# Side-chain swaps in an antibody Fv against the Fyn SH2 domain

The target was the SH2 domain of human tyrosine-protein kinase Fyn: WYFGKLGRKDAERQLLSFGNPRGTFLIRESETTKGAYSLSIRDWDDMKGDHVKHYKIRKLDNGGYYITTRAQFETLQQLVQHYSERAAGLCCRLVVPC

The starting Fv, numbered sequentially along each chain, was: VH: QVQLQQPGTDLVKPGASVKLSCKASGYSSTFRFTHWVKQRPGQGLEWIGNIFHLNGHTNQNEKFKNKATLTVDKSSSTAYMHLSSLTSEDSAVYYCAIDVNDKDYWGQGTTLTVSS VL: DIVMTQSQKFMSTSVGDRVSVTCKASQNDLDFVAWYQQKPGQSPKALIYSISRRESGVPDRFTGSGSGTDFTLTISDVQSEDLTEYFCEQYDSDTTTFGGGTKLEIK

Structure prediction before any mutation:
């Protein structure tokens, strides 16, 4: 699921490709913040149709990853596992890597 | 059991400083934020700031930038808030709070009274 | 800073009623809004996180909803123990803000 230096627009193009179900996701480097990542998720709803939602993942020196200060993880793998088991306030659950 | 232990009361004089404590037990606090919240009598909740236990990283409400200093002692799993130059405006209940596995936990609060 | 406004400080209701507590944000498109209940002399208790997700152990008569700038905590079939104070909170940014609170009172 880790795509490195993939840009936001390129992430959207890959996630919106034919055959990717709702909950297809990837993690990429943040374009704007060194040491941060972005979680990009393909979602669908009646209002927007197919779209991609982006969440900033913050990383603290010596570890610690979080999208909000209310749920924190030691590794990106733990973050992915947590949000794969439940949406927990994201637009949808992480279902399958892109 | 996840628990946050705070002293129940503290009485201090105007102009003094105080260091409030919040001791975590029943979980590993290393990769967690501890949040601090102020509530004056009959008033709402005011977020003061938070601190990440691993490295002492803080986010803080600008209103409290010159009033409150947040620290941690990793060896004792204890967060501290130092309040300086106390006035009657600082008389309040001070809560600490943490989230573990998407569940919210609060200390019982420390009632600080600033009085002559 | 993102300001959270609870325009009604007090609301009257009766046991068995349906009541809605509202909260308005100064910024659009928040994803992370929570609701807290606080009884006199007690610590706040989280009811709702991430706009609409119920905390573990919270009765299903409590529901959260909203989008854009407008967020709502709805209590269906109000119980006597629900006649207390409610706060909204945004934690979308690294700096958290609370609404001013709304007290539910018996009619």
């Amino acid at each position: 699921w880790y795509f490195g230096k993939l840009g936001r627009k390129d992430a959207e193009r890959q996630l919106l490709s034919f055959g990717n179900p709702r909950g297809t996701f990837l993690i990429r480097e943040s374009e704007t913040t060194k040491g941060a990542y972005s979680l990009s998720i393909r979602d669908w709803d009646d209002m927007k149709g197919d779209h991609v939602k982006h969440y900033k993942i913050r990383k603290l020196d010596n570890g610690g990853y979080y999208i909000t200060t209310r749920a924190q993880f030691e590794t990106l793998q733990q973050l992915v596992q947590h949000y794969s088991e439940r949406a927990a306030g994201l637009c949808c659950r992480l279902v399958v890597p892109c | 059991q996840v628990q946050l232990q705070q002293p129940g009361t503290d009485l201090v004089k105007p102009g003094a400083s105080v260091k409030l404590s919040c001791k975590a037990s029943g979980y590993s606090s290393t990769f967690r934020f501890t949040h601090w919240v102020k509530q004056r009598p009959g008033q709402g909740l005011e977020w003061i700031g938070n601190i990440f236990h691993l490295n002492g990283h803080t986010n803080q409400n600008e209103k409290f930038k010159n009033k409150a200093t947040l620290t941690v002692d990793k060896s004792s799993s204890t967060a501290y808030m130092h309040l300086s130059s106390l006035t009657s405006e600082d008389s309040a209940v001070y809560y600490c709070a943490i989230d573990v596995n998407d569940k919210d936990y609060w200390g019982q609060g420390t009632t600080l009274t600033v009085s002559s | 800073d993102i300001v959270m406004t609870q325009s009604q400080k007090f609301m009257s209701t009766s046991v068995g009623d349906r009541v809605s507590v509202t909260c308005k944000a100064s910024q659009n498109d928040l994803d992370f809004v929570a609701w807290y209940q606080q009884k006199p002399g007690q610590s706040p208790k989280a009811l709702i996180y991430s706009i609409s997700r119920r905390e573990s152990g919270v009765p299903d008569r409590f529901t959260g909803s909203g989008s854009g700038t407008d967020f709502t905590l709805t209590i269906s079939d109000v119980q006597s123990e629900d006649l207390t104070e409610y706060f909204c909170e945004q934690y979308d940014s690294d700096t958290t803000t609370f609404g001013g609170g709304t007290k539910l009172e018996i009619k």

All structures and binding effects here came from computation rather than experiment.

## Aromatic residues and the heavy-chain loops

The first variant, heavy F to Y at position 33 in CDR-H1, was predicted to bind far more weakly than the starting design. The phenylalanine had rested against target Y66, T69 and Q72, and with tyrosine no reliable complex emerged. The added hydroxyl may have lacked room or a hydrogen-bond partner.

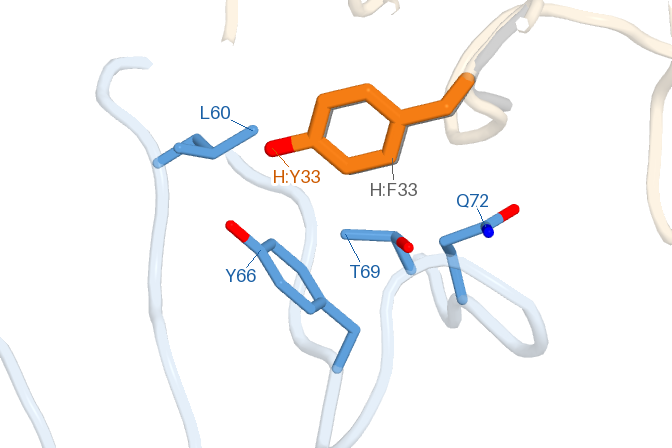
Heavy F33Y laid onto the earlier pose near target Y66, T69 and Q72, with the old side chain gray, the new one orange and target residues blue. These views use one predicted model apiece and draw its polar contacts as dashes; a bond that most other predictions lack is treated as absent in the text.

Combining heavy F to L at position 52 with light F to R at position 32 was predicted to be damaging. Heavy F52 had touched target L60, G64 and Q72, while light F32 had covered target Y55, I67 and T68. Both rings were gone and the binding geometry became uncertain, so neither swap could be blamed alone.

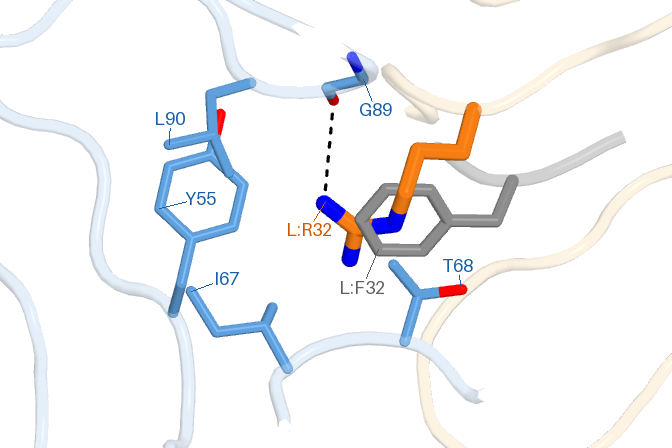
Light F32R with target Y55, I67, T68, G89 and L90.

Heavy R to Y at position 32, together with heavy D to F at position 102, left predicted binding about unchanged. Heavy Y32 only grazed target Q72, whose backbone the arginine had hydrogen-bonded. In CDR-H3, heavy F102 gave up a hydrogen bond to target H82 and a salt bridge to target R86, but lay against target R70, A71, H82, Y83 and A88 and made a backbone hydrogen bond with R70. Gains and losses may have cancelled, and the starting design remained the current lead.

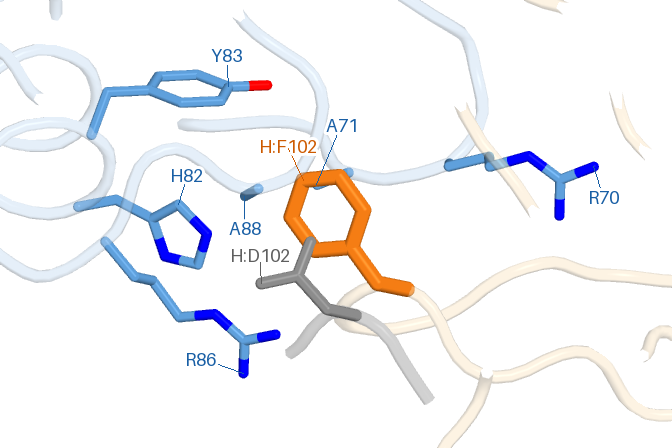
Heavy D102F with target R70, A71, H82, Y83, R86 and A88.

## The light-chain aspartates

Light D to W at position 94 in CDR-L3 was expected to give a much weaker binder. The aspartate had formed a salt bridge with target R58, which a bulky, neutral indole cannot do. The variant could not be placed on the target with any certainty.

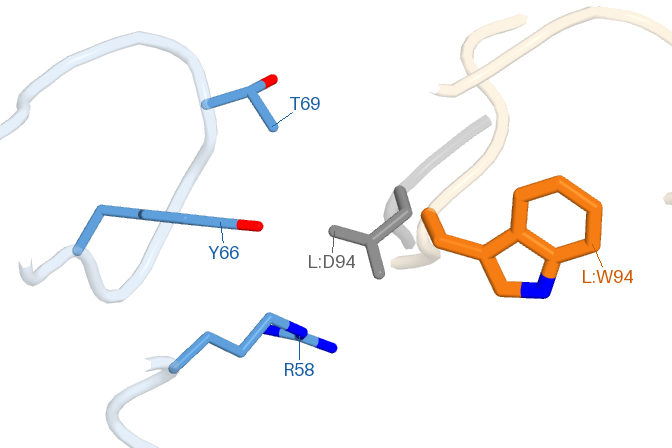
Light D94W laid onto the earlier pose beside target R58, Y66 and T69.

The next variant had light D to Y at position 31 and light D to S at position 94, and it was predicted to bind much more weakly. These swaps removed the acidic partners of target K53 and R58, respectively. No dependable pose remained, and the cost at light position 31 could not be separated out.

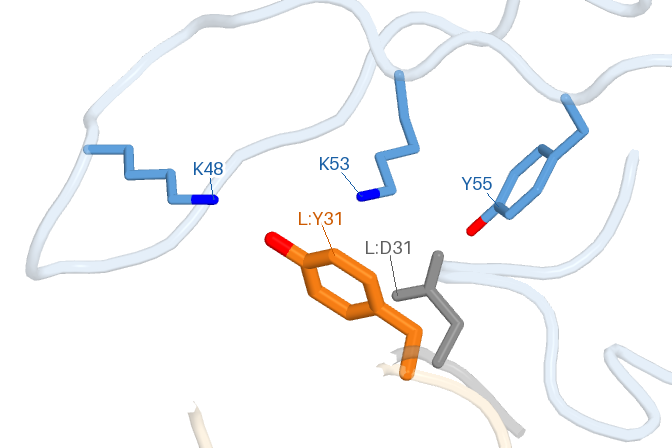
Light D31Y laid onto the earlier pose near target K48, K53 and Y55.

On its own, light D to G at position 94 was predicted to be very damaging. Again the model gave no trustworthy complex. Since large and small replacements fared alike, the lost charge pairing with target R58 was a likelier cause than crowding, though glycine may also have loosened the loop.

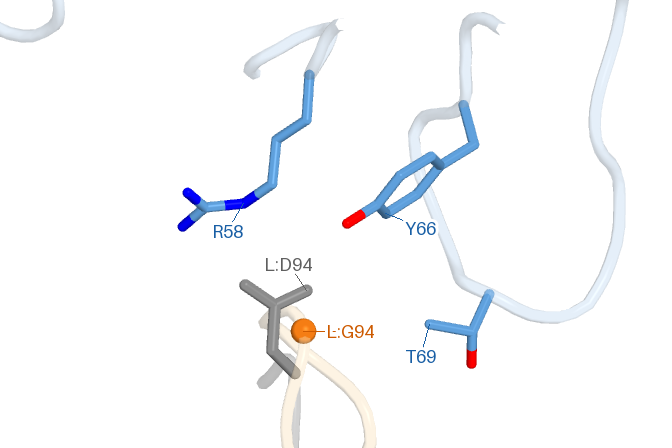
Light D94G with target R58, Y66 and T69.

## CDR-H1 and the second loop of each chain

With heavy F to L at position 31 and heavy N to V at position 50, the Fv was expected to be a weaker binder. Heavy F31 had leaned on target G63, G64 and E74, whereas leucine held no lasting contact. Heavy position 50 only brushed target T69 before and after. The pose also shifted, moving heavy F33 from target Y66, T69 and Q72 onto R70 and A71.

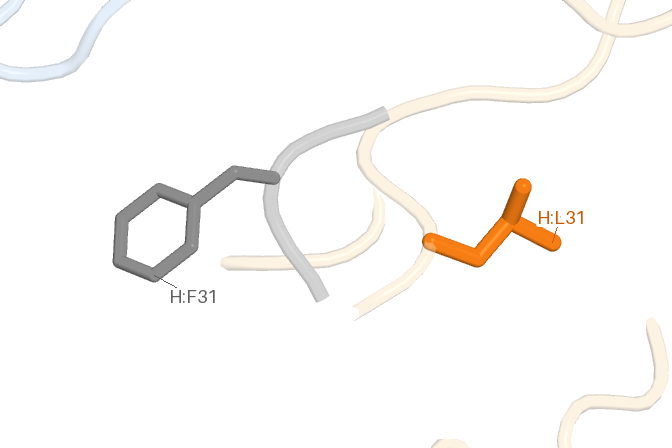
Heavy F31L, with the old binder laid onto the new pose and no target residue near enough to draw.

Heavy F to Y at position 52 plus light S to R at position 50 was predicted to be tolerated, with no real change in binding. The tyrosine kept target L60 and Q72 but lost G64. The arginine extended the serine's contact with target G89 to L90 and hydrogen-bonded both backbones. Meanwhile heavy R32 lost its bond to target Q72, possibly offsetting the gains, and the pair was not kept.

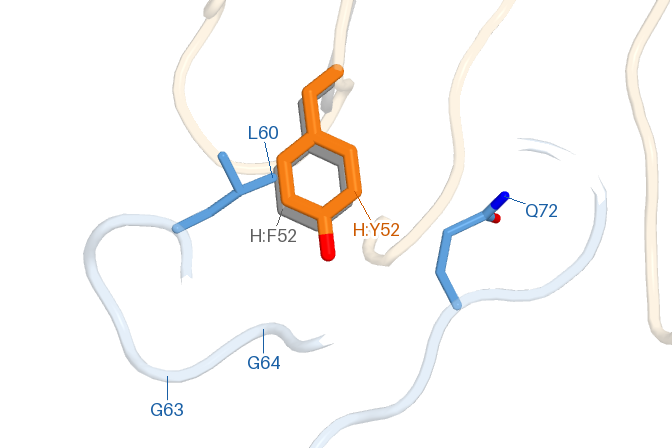
Heavy F52Y with target L60, G63, G64 and Q72.

A single swap, heavy F to S at position 31, was predicted to bind more weakly. Its placement was uncertain, but serine offers little surface to replace a ring lying over target G63, G64 and E74. Along with the leucine variant, this suggested that the position benefited from a broad aromatic face.

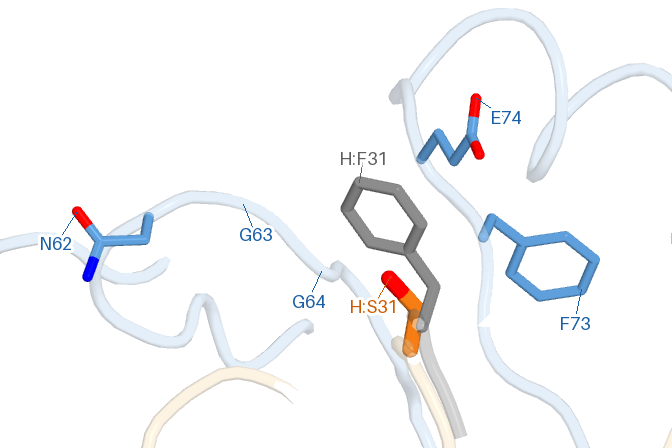
Heavy F31S with target N62, G63, G64, F73 and E74.

## Around target T69 and R70

Heavy D to Y at position 102 and light Y to W at framework position 49 were together predicted to be advantageous, and this variant became the current lead. Heavy Y102 traded the aspartate's links to target H82 and R86 for packing against R70, A71 and A88 and a hydrogen bond to Y83. Light W49 met target R70, where the tyrosine had met A88. Elsewhere, heavy H35 gained a hydrogen bond to target T69, and heavy F31 reached target Q72 and F73. Flat rings suit the face of an arginine, which may explain the gain, though neither swap was tested alone.

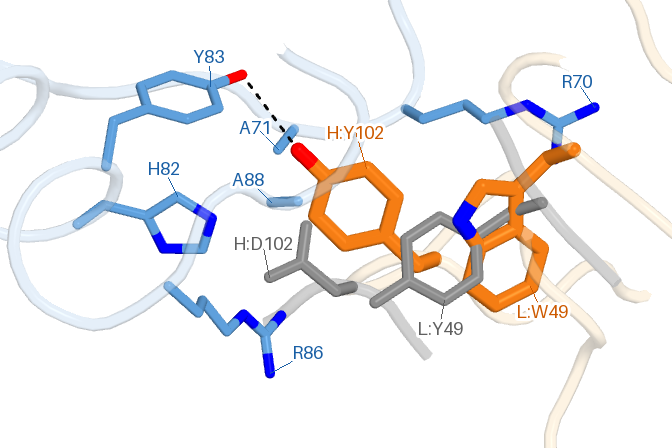
Heavy D102Y and light Y49W with target R70, A71, H82, Y83, R86 and A88.

Adding light T to H at position 96 gave a variant predicted to bind more tightly, which took over as the current lead. The threonine had made no persistent contact, while the larger histidine reached target T69 and probably filled spare space. Light E55 gained a salt bridge to target R70, and heavy Y102 a backbone hydrogen bond to it. The hydrogen bonds from heavy H35 to target T69 and from light Y36 to target R70 were among those lost.

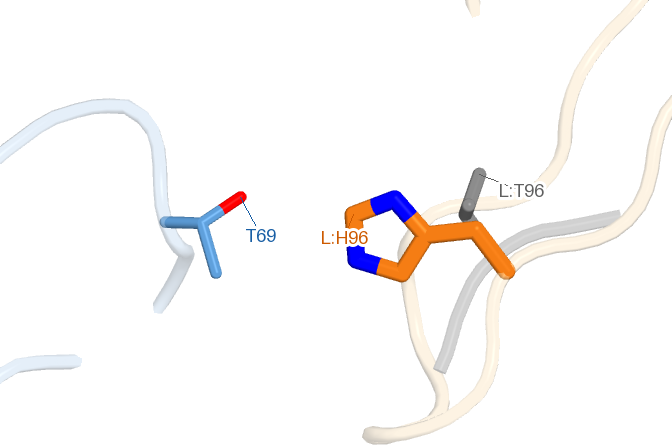
Light T96H with target T69.

## The flanking loops

Heavy N to V at position 55 in CDR-H2 was predicted to be tolerated, binding about as well as the current lead, and was not carried forward. Valine lost the hydrogen bond to the backbone of target D61 and only skimmed target D61, N62 and G63. Heavy F31, F52 and L54 all gained contact with target G63, which may have compensated.

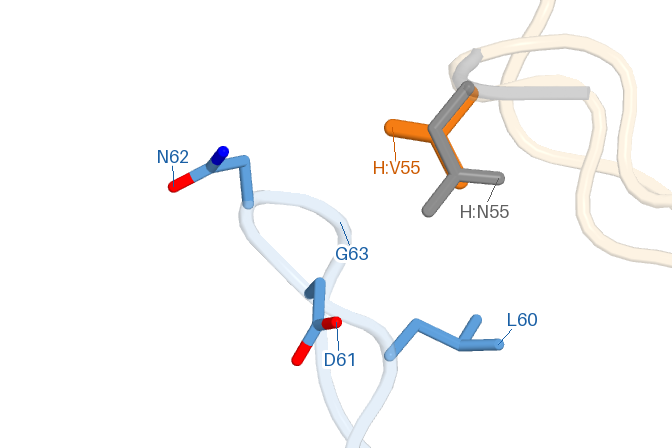
Heavy N55V with target L60, D61, N62 and G63.

A weaker binder was expected from light S to Y at position 50 combined with light D to R at position 94. The tyrosine kept target G89 and added packing and a hydrogen bond to the backbone of target A88, though light W49 lost the contact it had by then with A88. Light R94 still touched target R58, but like charges replaced the salt bridge. Given the earlier swaps at light position 94, that was the likelier cause.

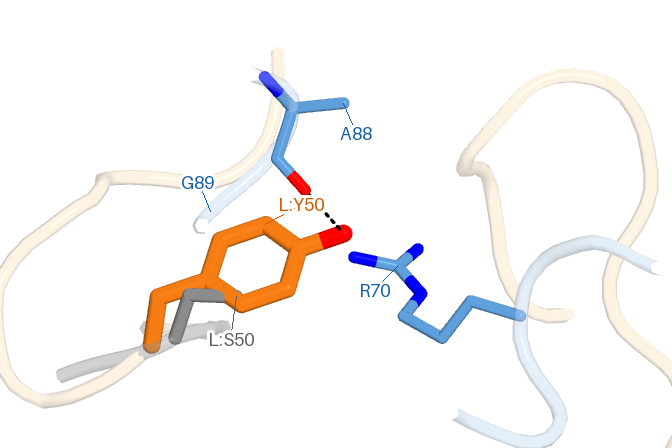
Light S50Y with target R70, A88 and G89.

## The central loops and their neighbours

Pairing heavy F to L at position 33 with heavy Y to I at position 102 was predicted to be severely damaging. The rings had covered target Y66, T69 and Q72 at one site and A71, H82 and A88 at the other, where the tyrosine also hydrogen-bonded H82. Branched aliphatic side chains may have fitted these surfaces poorly, but no credible pose emerged to show which mattered more.

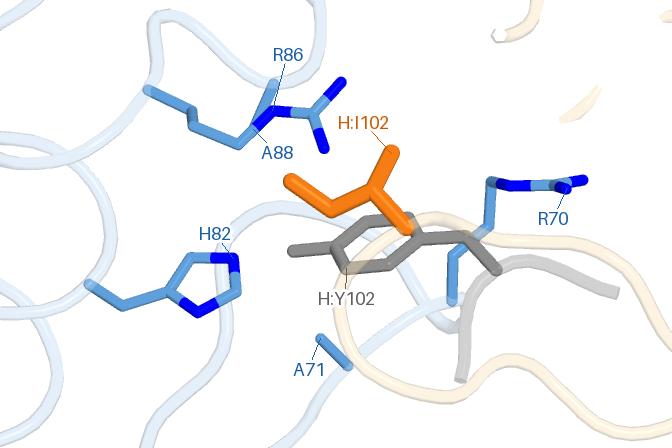
Heavy Y102I with target R70, A71, H82, R86 and A88.

The variant with heavy Y to V at position 102 and light E to A at position 55 was expected to be a far weaker binder. It removed both the ring beside target H82 and the glutamate paired with target R70. Its position on the target was unresolved, and either loss could have contributed.

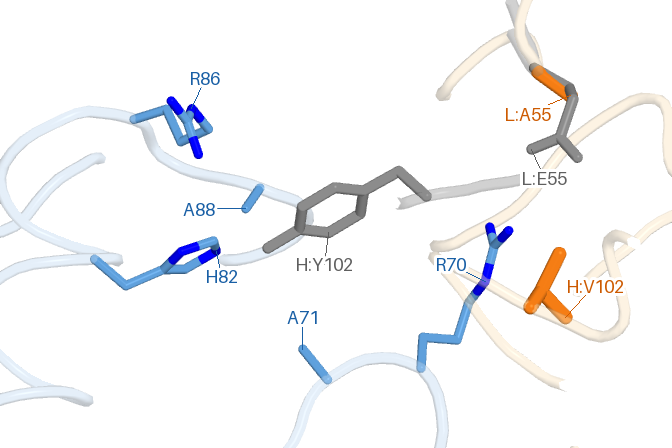
Heavy Y102V and light E55A laid onto the earlier pose near target R70, A71, H82, R86 and A88.

Heavy D to N at position 99 with light Y to D at position 91 was predicted to bind more tightly, making it the current lead. Heavy N99 stayed against target R70 without the former salt bridge, and light E55 lost its bridge to R70 too. Light Y91 had rested on target T68 and R70. The aspartate kept T68, formed a salt bridge and a backbone hydrogen bond with target R58, and hydrogen-bonded both the side chain and backbone of target T69. Heavy H35 also regained its bond to target T69. This polar network plausibly outweighed the losses, although the swaps were only tested together.

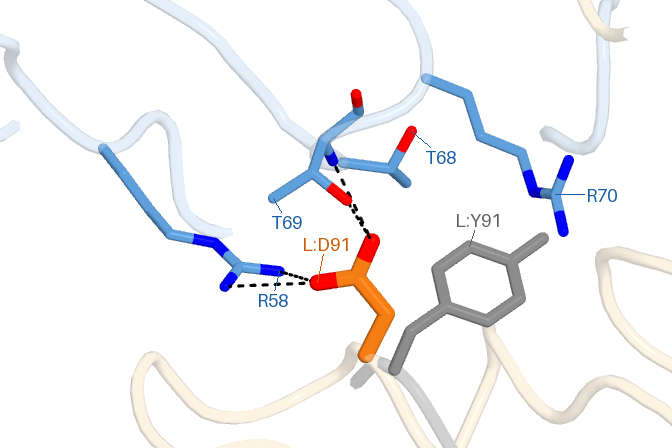
Light Y91D with target R58, T68, T69 and R70.

Heavy F to V at position 52 was predicted to bind more weakly. The ring had spanned target L60 and Q72, while valine hardly reached L60, and heavy F31 lost target Q72 and F73. With tyrosine tolerated and leucine unfavorable in the earlier paired swaps, an aromatic ring seemed to be preferred here.

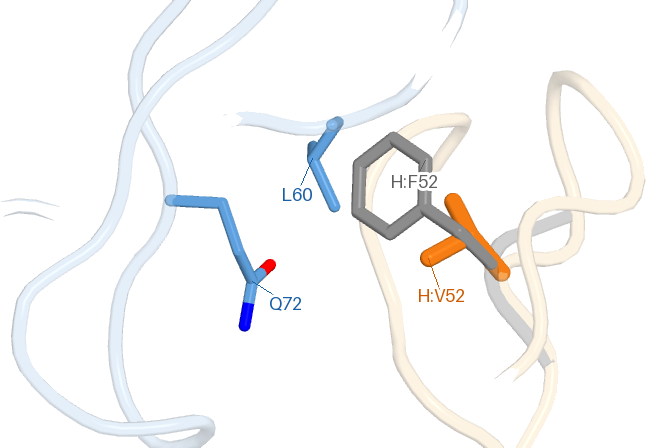
Heavy F52V with target L60 and Q72.

## What the Fyn SH2 surface favors

The best design carried heavy D99N and D102Y with light Y49W, Y91D and T96H, and was predicted to bind far more tightly than the start.

Its sequence was: VH: QVQLQQPGTDLVKPGASVKLSCKASGYSSTFRFTHWVKQRPGQGLEWIGNIFHLNGHTNQNEKFKNKATLTVDKSSSTAYMHLSSLTSEDSAVYYCAINVNYKDYWGQGTTLTVSS VL: DIVMTQSQKFMSTSVGDRVSVTCKASQNDLDFVAWYQQKPGQSPKALIWSISRRESGVPDRFTGSGSGTDFTLTISDVQSEDLTEYFCEQDDSDTHTFGGGTKLEIK

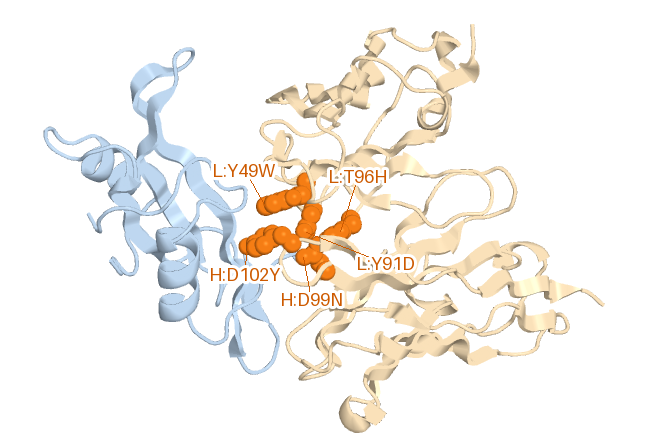
The final complex, with the target pale blue, the binder pale orange and side chains that differ from the start as orange spheres.

The predictions favored aromatic rings at heavy positions 31, 33 and 52, covering target L60, Y66, T69 and Q72 to E74, with phenylalanine rather than tyrosine at 33. Light F32 remained against target Y55, I67, T68 and L90. Around target R70 and A88, the favored pair was heavy Y102 and light W49, with heavy D104 supplying a salt bridge to R70 in the final model.

Target R58 called for acidic partners, most clearly light D94, later joined by light D91, while light D31 paired with target K53. Target T69 was well served by light H96, light D91 and heavy H35. The hydrogen bond from heavy N55 appeared dispensable.

The predictions argued against removing or reversing the charge at light position 94 and against shrinking the rings at heavy positions 31 and 52. Branched aliphatic residues at heavy positions 33 and 102 also looked risky, though that evidence came only from paired swaps.